# Fitting a nanobody to the helices of a sterol-binding domain

How does a protein grip a surface that mixes large aromatic rings with small alanines, a proline and scattered charges? Nonpolar groups need close-fitting partners, while polar groups need compensation for any water they give up. That is the problem posed by this largely helical site on a sterol-binding domain protein from Myxococcota, and the binder facing it is a nanobody. Nothing here is measured in an experiment: all structures and binding outcomes are computed predictions.

Target, possibly one domain of the full protein: MSSSPPSAQELFNERMPKALESHPDRARQVNAIYSFDISGEGGGQWTVDLTKDTPTVEKGLPGTAQCTIAMDHADFQEMLKDPQVGMQLYFQGKLTVAGDPALAAKLQEFFQLV

Starting nanobody: QVQLVESGGGMVQPGGSLRLSCAASGFIENVFFESWVRRAPGKGPEWVSTIMWSDGSTSYADSVKGRFTISRDNAKNTLYLQMNSLKPEDTALYYCATERDIGISLEDHWGQGTQVTVSS

Co-folded model of the target and the binder:
């Protein structure tokens, strides 16, 4: 059974904070600061700091992220349904990466936190 | 810094096989993944396959699953793509890339690729 993927707002404002509160040790293993710039309806801007004992999800792009992922909201939802779509989006120019590309390669691990 | 040189393309009939090679000219330690990407005439780039450096896990686009196999020979510093059961739809320029090429346009900076043509 396939359910609709969450909006970026639901994922970052509701699901991620609960997941990080439940398993901060898993967040600490990722040990990175990611920002997401999701355009379009349902989107927004968030920064997730997994480098501290208490991980955080905050609105905005404060410039502290090691890796910033930008894409539109529809593509983001497709990527949540099938992580391999991320590679297609990247090489099509629909997902862009600023900063550390090694962290972009770990996005599947990042989204496993939720 | 790292130069990637593709080879092994050619003309084959449908159902045929080819093995593409990608030789790196520089030191590639700390690479996290390597990929094959193809571009058919008049179309944009299409991701084909990726191999992760850390554990060797592989992934494939749905259009090539079961027919193509990505592999790496670390001693030769060479990435391979074994292509079996080729179809006319596989006709394209094939490129290899690492995550270090991510900030750069695929077509402008990854060399000339290797042409695969599948026709009767």
């Amino acid at each position: 059974m396939s359910s609709s993927p969450p909006s970026a707002q639901e994922l970052f404002n509701e699901r991620m904070p609960k997941a990080l509160e439940s398993h901060p040790d898993r967040a600490r293993q990722v040990n990175a600061i990611y920002s997401f710039d999701i355009s379009g309806e349902g989107g927004g801007q968030w920064t997730v700091d997994l480098t501290k004992d208490t991980p955080t999800v905050e609105k905005g792009l404060p410039g502290t992220a090691q890796c910033t992922i930008a894409m539109d909201h529809a593509d983001f939802q497709e990527m949540l349904k099938d992580p391999q779509v991320g590679m297609q989006l990247y090489f099509q120019g629909k997902l862009t990466v600023a900063g550390d590309p090694a962290l972009a390669a770990k996005l599947q691990e990042f989204f496993q936190l939720v | 810094q790292v130069q990637l040189v593709e080879s092994g393309g050619g003309m084959v009939q449908p159902g045929g096989s080819l093995r593409l090679s990608c030789a790196a000219s520089g030191f590639i330690e700390n690479v996290f993944f390597e990929s094959w990407v193809r571009r058919a005439p008049g179309k944009g780039p299409e991701w084909v396959s990726t191999i992760m450096w850390s554990d060797g896990s592989t992934s494939y686009a749905d259009s090539v699953k079961g027919r193509f196999t990505i592999s790496r020979d670390n001693a030769k510093n060479t990435l391979y793509l074994q292509m079996n059961s080729l179809k006319p739809e596989d006709t394209a320029l094939y490129y290899c890339a690492t995550e270090r090429d991510i900030g750069i346009s695929l077509e402008d900076h990854w060399g000339q690729g290797t042409q695969v043509t599948v026709s009767s």

Numbering runs sequentially along each chain and follows no antibody scheme. A script chooses the substitutions, and each candidate is built on and compared with the incumbent, the best design so far.

## The binding loops and the helical face

In the starting model, binder residues S35, V37, W47 and W110 gather around target F91. In the CDR1 loop, binder F32 meets target A102, and binder F33 lies against target M87 and A105. In CDR3, binder E99 and I102 touch target P101 and Y90, respectively.

With F33Y+S35I+D101E+I102A, predicted affinity falls sharply relative to the incumbent. The substitutions add a hydroxyl to binder F33, enlarge a neighbour of target F91, shorten the side chain at target Y90 and lengthen an acid that had no stable partner. The candidate cannot be placed reliably on the target, and no single change can take the blame.

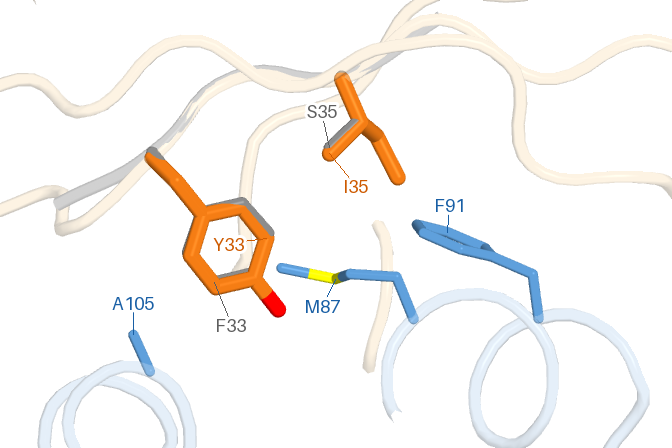
F33Y+S35I is laid onto the earlier pose near target M87, F91 and A105, with old side chains gray, new ones orange and target residues blue. These views use one predicted model apiece and draw its polar contacts as dashes; the text follows the consensus of the predictions, so the two can differ.

S105G presumably leaves the binder on par with the incumbent. Neither serine nor glycine at this CDR3 position holds a lasting contact with the target, and the starting design stays.

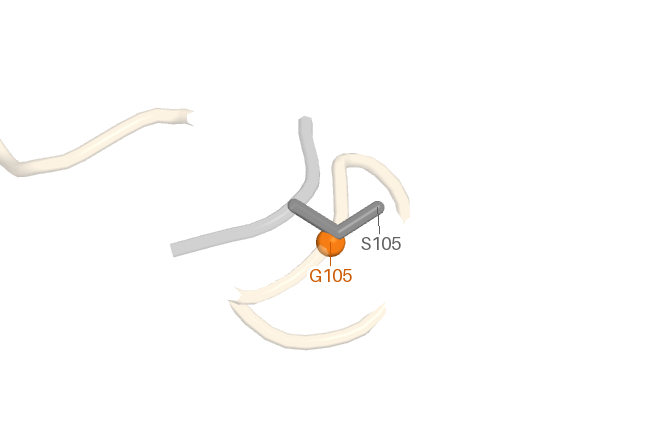
S105G is shown with the old binder laid onto the new pose and no target residue close enough to draw.

For F32Y+S35T+T50S+S59K, the prediction is a decline from the incumbent. Beforehand, binder F32 and S35 meet target A102 and F91, binder T50 grazes target M87, and binder S59 has no regular partner. Afterwards the binding arrangement is uncertain, so contacts cannot explain the loss.

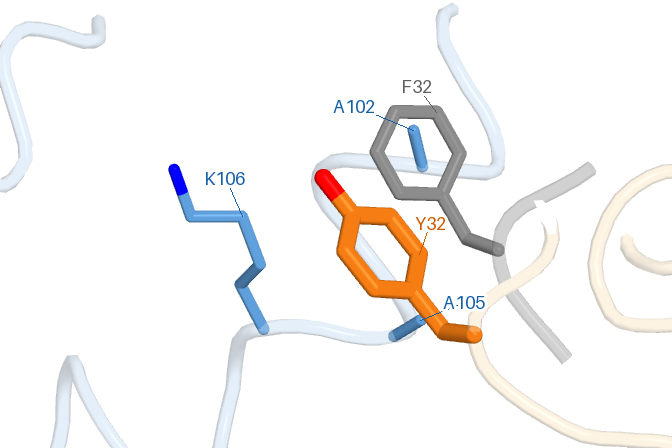
F32Y is shown beside target A102, A105 and K106.

Following F32V, predicted affinity increases. Phenylalanine meets only target A102, whereas the smaller valine reaches target P101 as well. Binder T50 also settles against target M87, and binder E99 gains a hydrogen bond to target Y90. Removing the ring plausibly lets the surfaces sit closer, and this candidate becomes the incumbent.

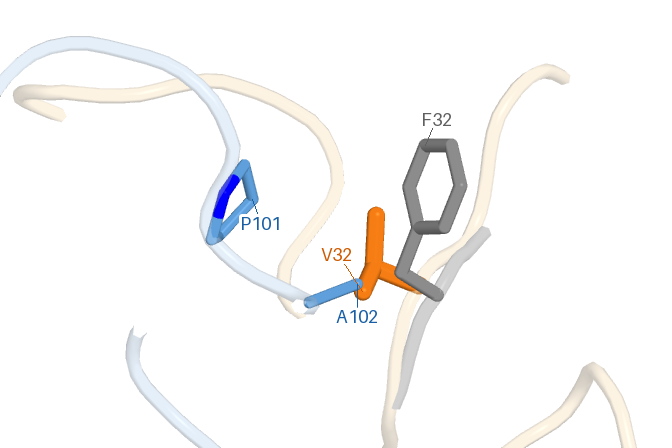
F32V is shown beside target P101 and A102, with the old binder laid onto the new pose.

## Around target Y90, F91 and P101

T50P+S54Y+I102L+L106G is expected to make the binder far inferior to the incumbent. In the incumbent, binder T50 contacts target M87, binder I102 now rests on target V97 and P101, and binder L106 meets target F91; binder S54 makes no lasting contact. Proline may strain CDR2, and glycine removes a nonpolar side chain, but without a trustworthy pose these explanations remain guesses.

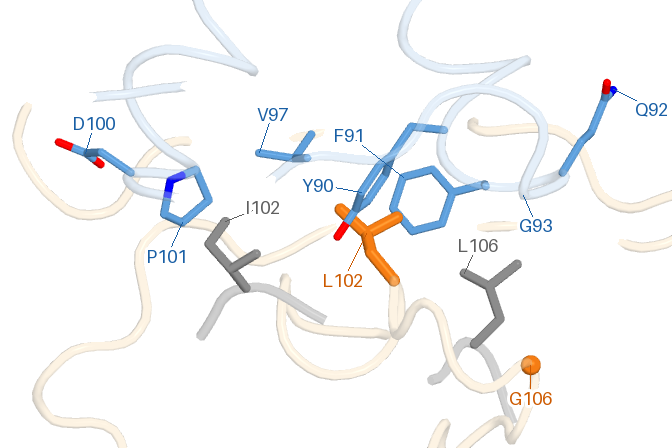
I102L+L106G is laid onto the earlier pose near target residues including Y90, F91, V97 and P101.

For V32A+E99A+L106V+D108E, the computed result is an improvement. Binder A32 keeps the contacts with target P101 and A102. Binder A99 loses the hydrogen bond to target Y90, but binder E108, longer than the aspartate it replaces, now supplies one. Binder position 106 trades target F91 for V97 and P101, a reasonable nonpolar setting for valine.

Elsewhere, binder M52 reaches target K106, binder W47 and D62 let go of target Q84, and binder D101 comes near the similarly charged target D100. All four substitutions carry forward, with the credit belonging to the set.

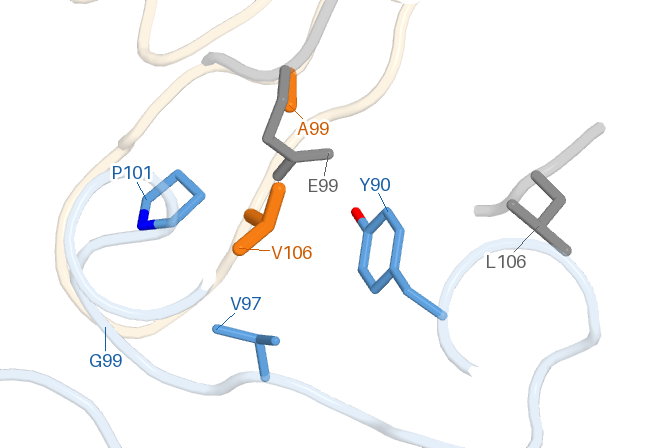
L106V+E99A is shown near target Y90, V97, G99 and P101, with the old binder laid onto the new pose.

With A32G+F33L+S35R+G103K, modelled affinity drops steeply. The set removes the methyl group at target P101 and A102 and the ring spanning target M87, P101 and A105. It also puts long, positive side chains where small residues bordered target F91 and G99. Lost packing or buried charge could be responsible, though no dependable pose emerges.

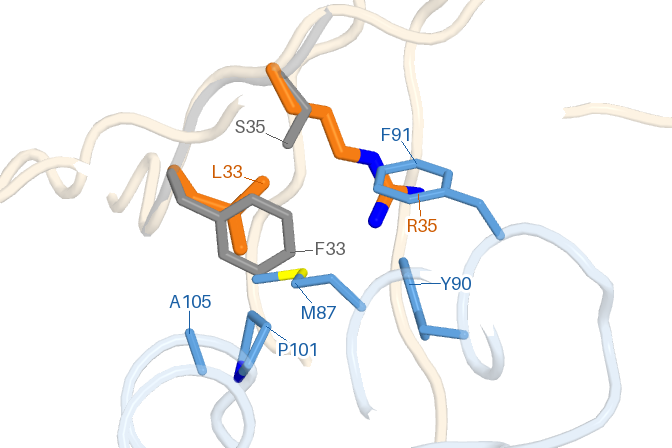
F33L+S35R is laid onto the earlier pose near target M87, Y90, F91, P101 and A105.

A99V is predicted to make the binder superior to the incumbent. Alanine only brushes target Y90 and P101, while valine sits firmly against the proline, and binder F33 gains contact with target F91. The added methyl groups probably fill spare nonpolar space. This substitution is kept.

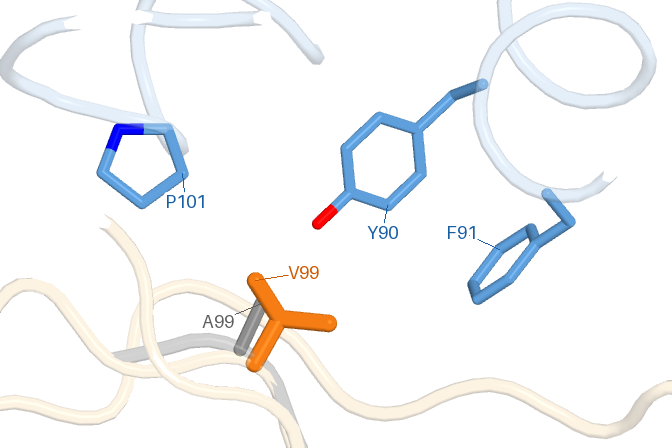
A99V is shown beside target Y90, F91 and P101.

For A97I, the prediction shows no real departure from the incumbent. Isoleucine turns a glancing contact with target F91 into a full one, but binder F33 loses its hold on that ring. The effects may cancel, and A97 stays.

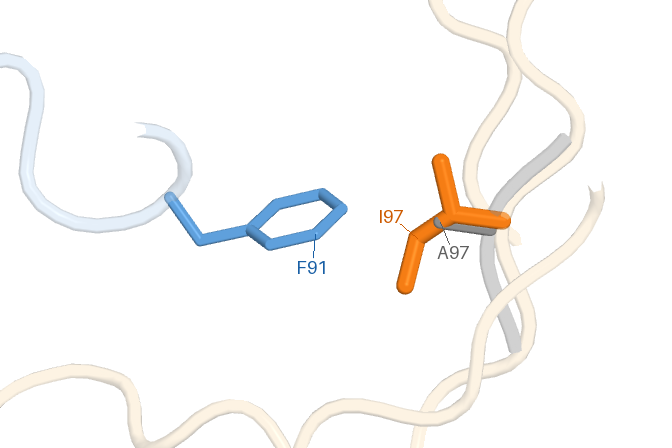
A97I is shown beside target F91.

Following V106L, predicted affinity decreases greatly. Leucine retains target V97 and P101 and adds Y90, yet binder A32 loses target A102, and binder F33 loses target P101 and A105. The longer side chain seems to gain its local contact by levering CDR1 away.

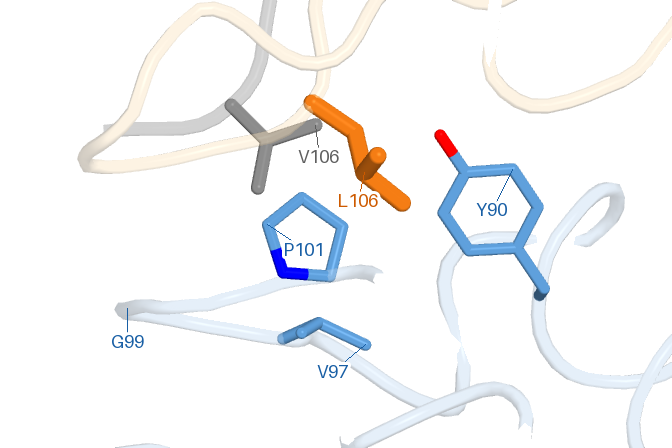
V106L is shown among target Y90, V97, G99 and P101.

## Facing the target from D100 to A105

A32P presumably makes a much weaker binder than the incumbent. Proline keeps alanine's contacts with target P101 and A102, and binder A97 gains target F91. However, binder F33 parts from target F91 and P101, and binder M52 from target A102. Proline restricts the backbone and lacks an amide hydrogen, so it may distort the loop despite its modest size.

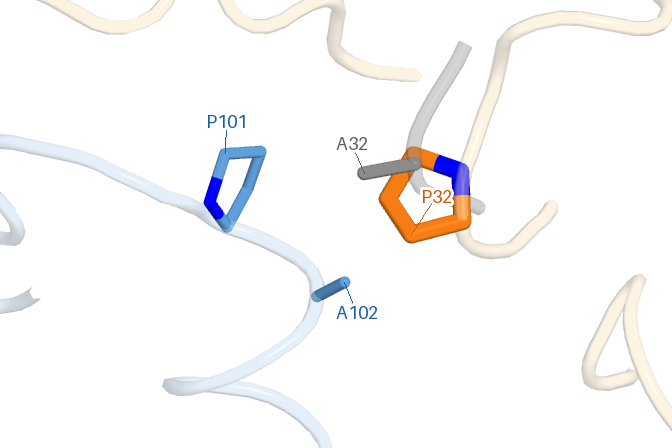
A32P is shown beside target P101 and A102.

For A32W, the forecast is a large decline. Tryptophan keeps target P101 and exchanges target A102 for A104 and A105. Meanwhile, binder F33 loses target P101 and A105, and binder M52 loses target A102. The indole appears to crowd out its neighbours.

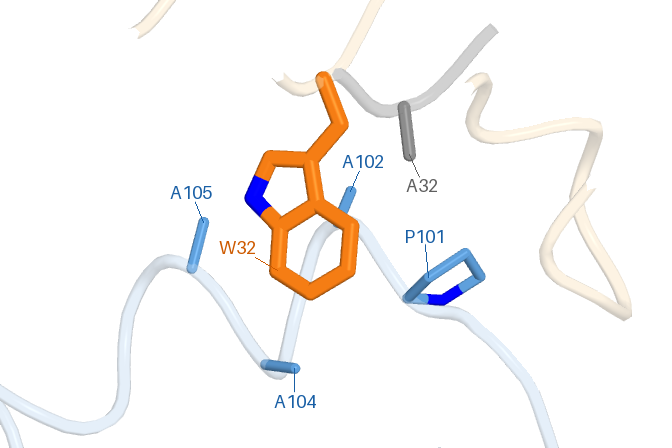
A32W is shown beside target P101, A102, A104 and A105.

With A32L+D101R+S105L+V106H, computed affinity falls far below the incumbent's. Binder L32 and H106 retain target P101 but lose target A102 and V97, respectively, and binder F33 loses target F91 and A105. Arginine might seem a natural partner for target D100, yet binder R101 forms no stable contact, and binder position 105 still has none. The combination leaves arginine's own effect unresolved.

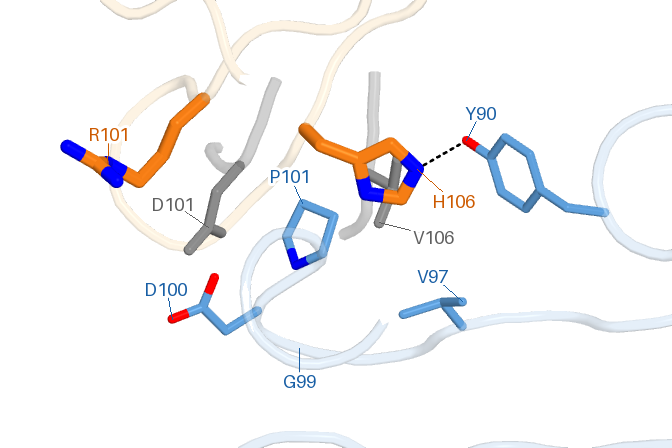
V106H+D101R is shown near target Y90, V97, G99, D100 and P101.

D101S is expected to make a stronger binder than the incumbent. Aspartate touches target P101 while holding a negative charge near target D100. Neutral serine preserves the proline contact, so relief of repulsion is the likely benefit. This candidate becomes the incumbent.

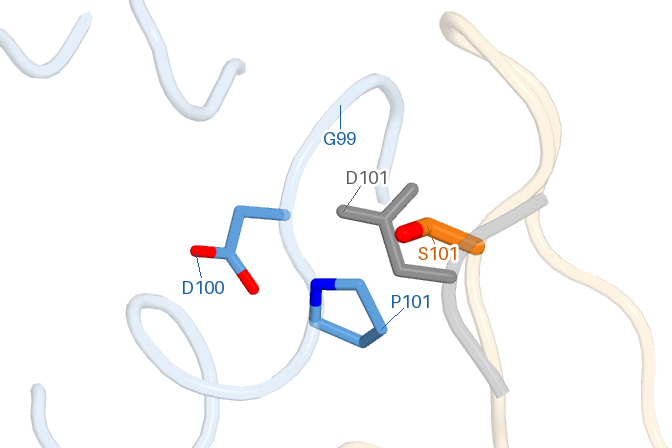
D101S is shown beside target G99, D100 and P101.

For A32L alone, the predicted result is a steep decline. Leucine still meets target P101 and A102, and binder W47 gains target Q84. As with tryptophan, though, binder F33 loses target P101 and A105, and binder M52 loses target A102. Bulk here again appears to prop the interface open.

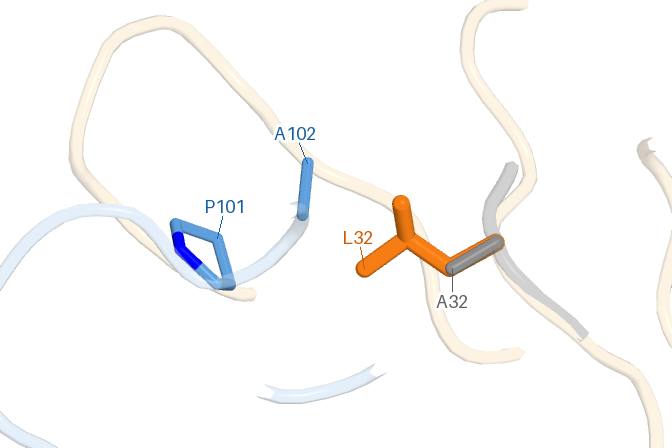
A32L is shown beside target P101 and A102, with the old binder laid onto the new pose.

## The target's G99 loop and aromatic pair

Following G103S, predicted affinity is essentially maintained. Glycine and serine both merely skim target G99, so the added hydroxyl seems to find little to do. The incumbent stays.

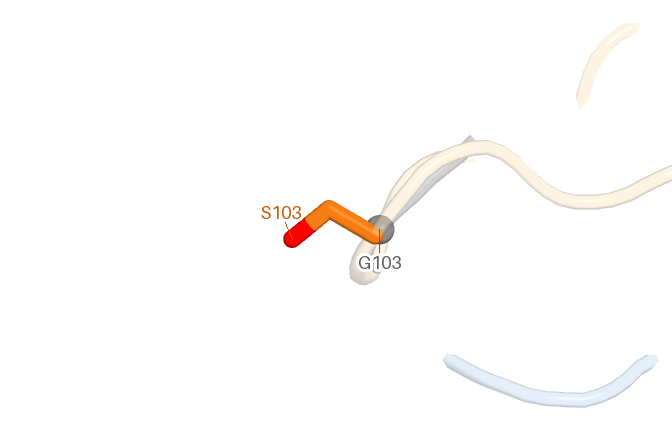
G103S is shown with no target residue close enough to draw.

S35W presumably leaves the binder far inferior to the incumbent. Serine touches only target F91, while tryptophan also reaches target M87 and Y90. In exchange, binder F33 and T50 lose target M87, and binder W47 no longer nestles against target Q88. The large ring probably takes space that the surrounding interface needs.

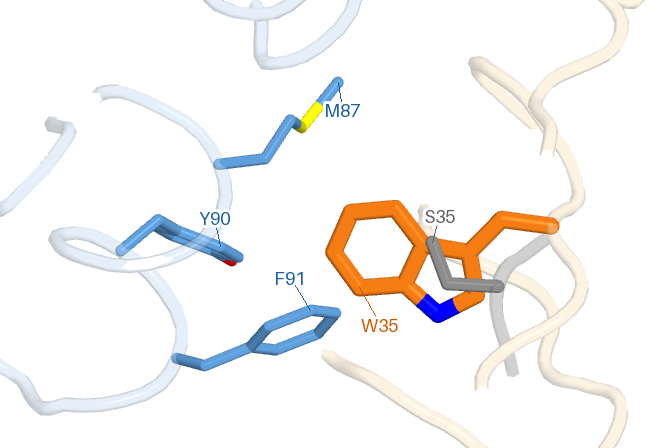
S35W is shown among target M87, Y90 and F91.

For I104H, the calculation indicates no appreciable change in binding. Both residues hydrogen-bond to target G99 from backbone to backbone, which may explain why the side chain matters little. Isoleucine stays.

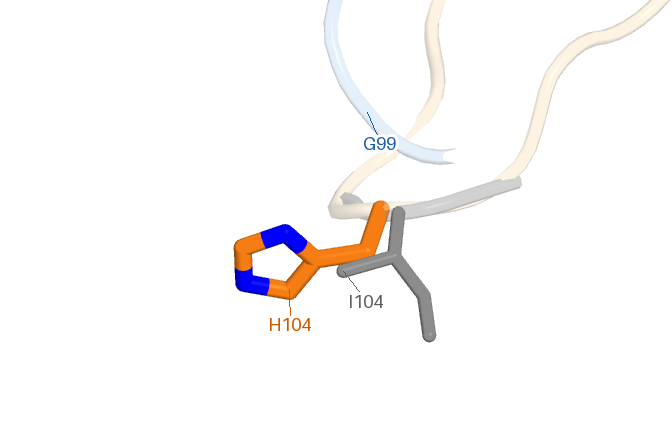
I104H is shown beside target G99.

With E108A, modelled affinity holds about level. Alanine gives up the hydrogen bond and most of the contact with target Y90, while binder A97 and V99 gain contact with target F91. That packing may compensate, or the bond may offer little advantage over bonding to water. The substitution is not adopted.

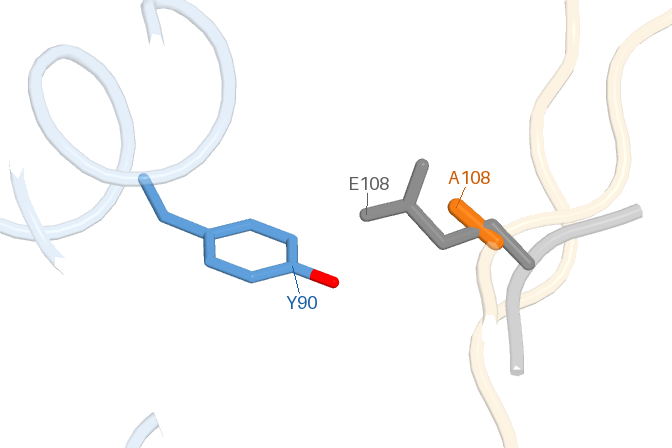
E108A is shown beside target Y90.

## The whole interface

The best design overall is the incumbent established by D101S. It differs from the start by F32A+E99V+D101S+L106V+D108E and is predicted to bind far better, with a confidently modelled interface.

Final nanobody: QVQLVESGGGMVQPGGSLRLSCAASGFIENVAFESWVRRAPGKGPEWVSTIMWSDGSTSYADSVKGRFTISRDNAKNTLYLQMNSLKPEDTALYYCATVRSIGISVEEHWGQGTQVTVSS

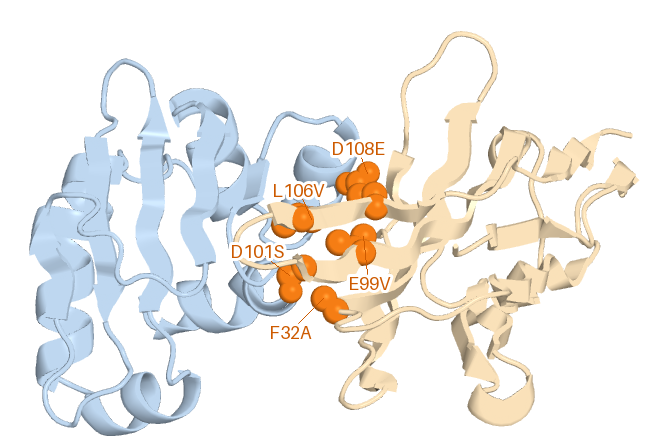
The final complex is shown with the target pale blue, the binder pale orange and the side chains that differ from the start as orange spheres.

The predictions favor a close, mostly nonpolar fit around target F91 and P101. Binder F33 bridges the two and also meets target M87 and A105, which argues for keeping its ring, although it is never substituted alone. Framework residues V37, W47 and W110 of the binder surround target F91 together with the small S35. Binder T50 covers target M87, and binder M52 covers target A102 and A105.

Around target P101, the predictions favor compact binder side chains: alanine or valine at 32, valine at 99 and 106, and neutral serine at 101, next to target D100. Binder position 104 contributes through its backbone, and the hydrogen bond from binder E108 to target Y90 appears dispensable. Binder positions 97, 103 and 105 tolerate the single substitutions tried.

The choices to avoid in the binder are bulk or proline at 32, tryptophan at 35, a negative charge at 101 and, in this arrangement, leucine at 106. On this surface, a larger side chain is predicted to help only where it fills space without displacing its neighbours, especially binder F33.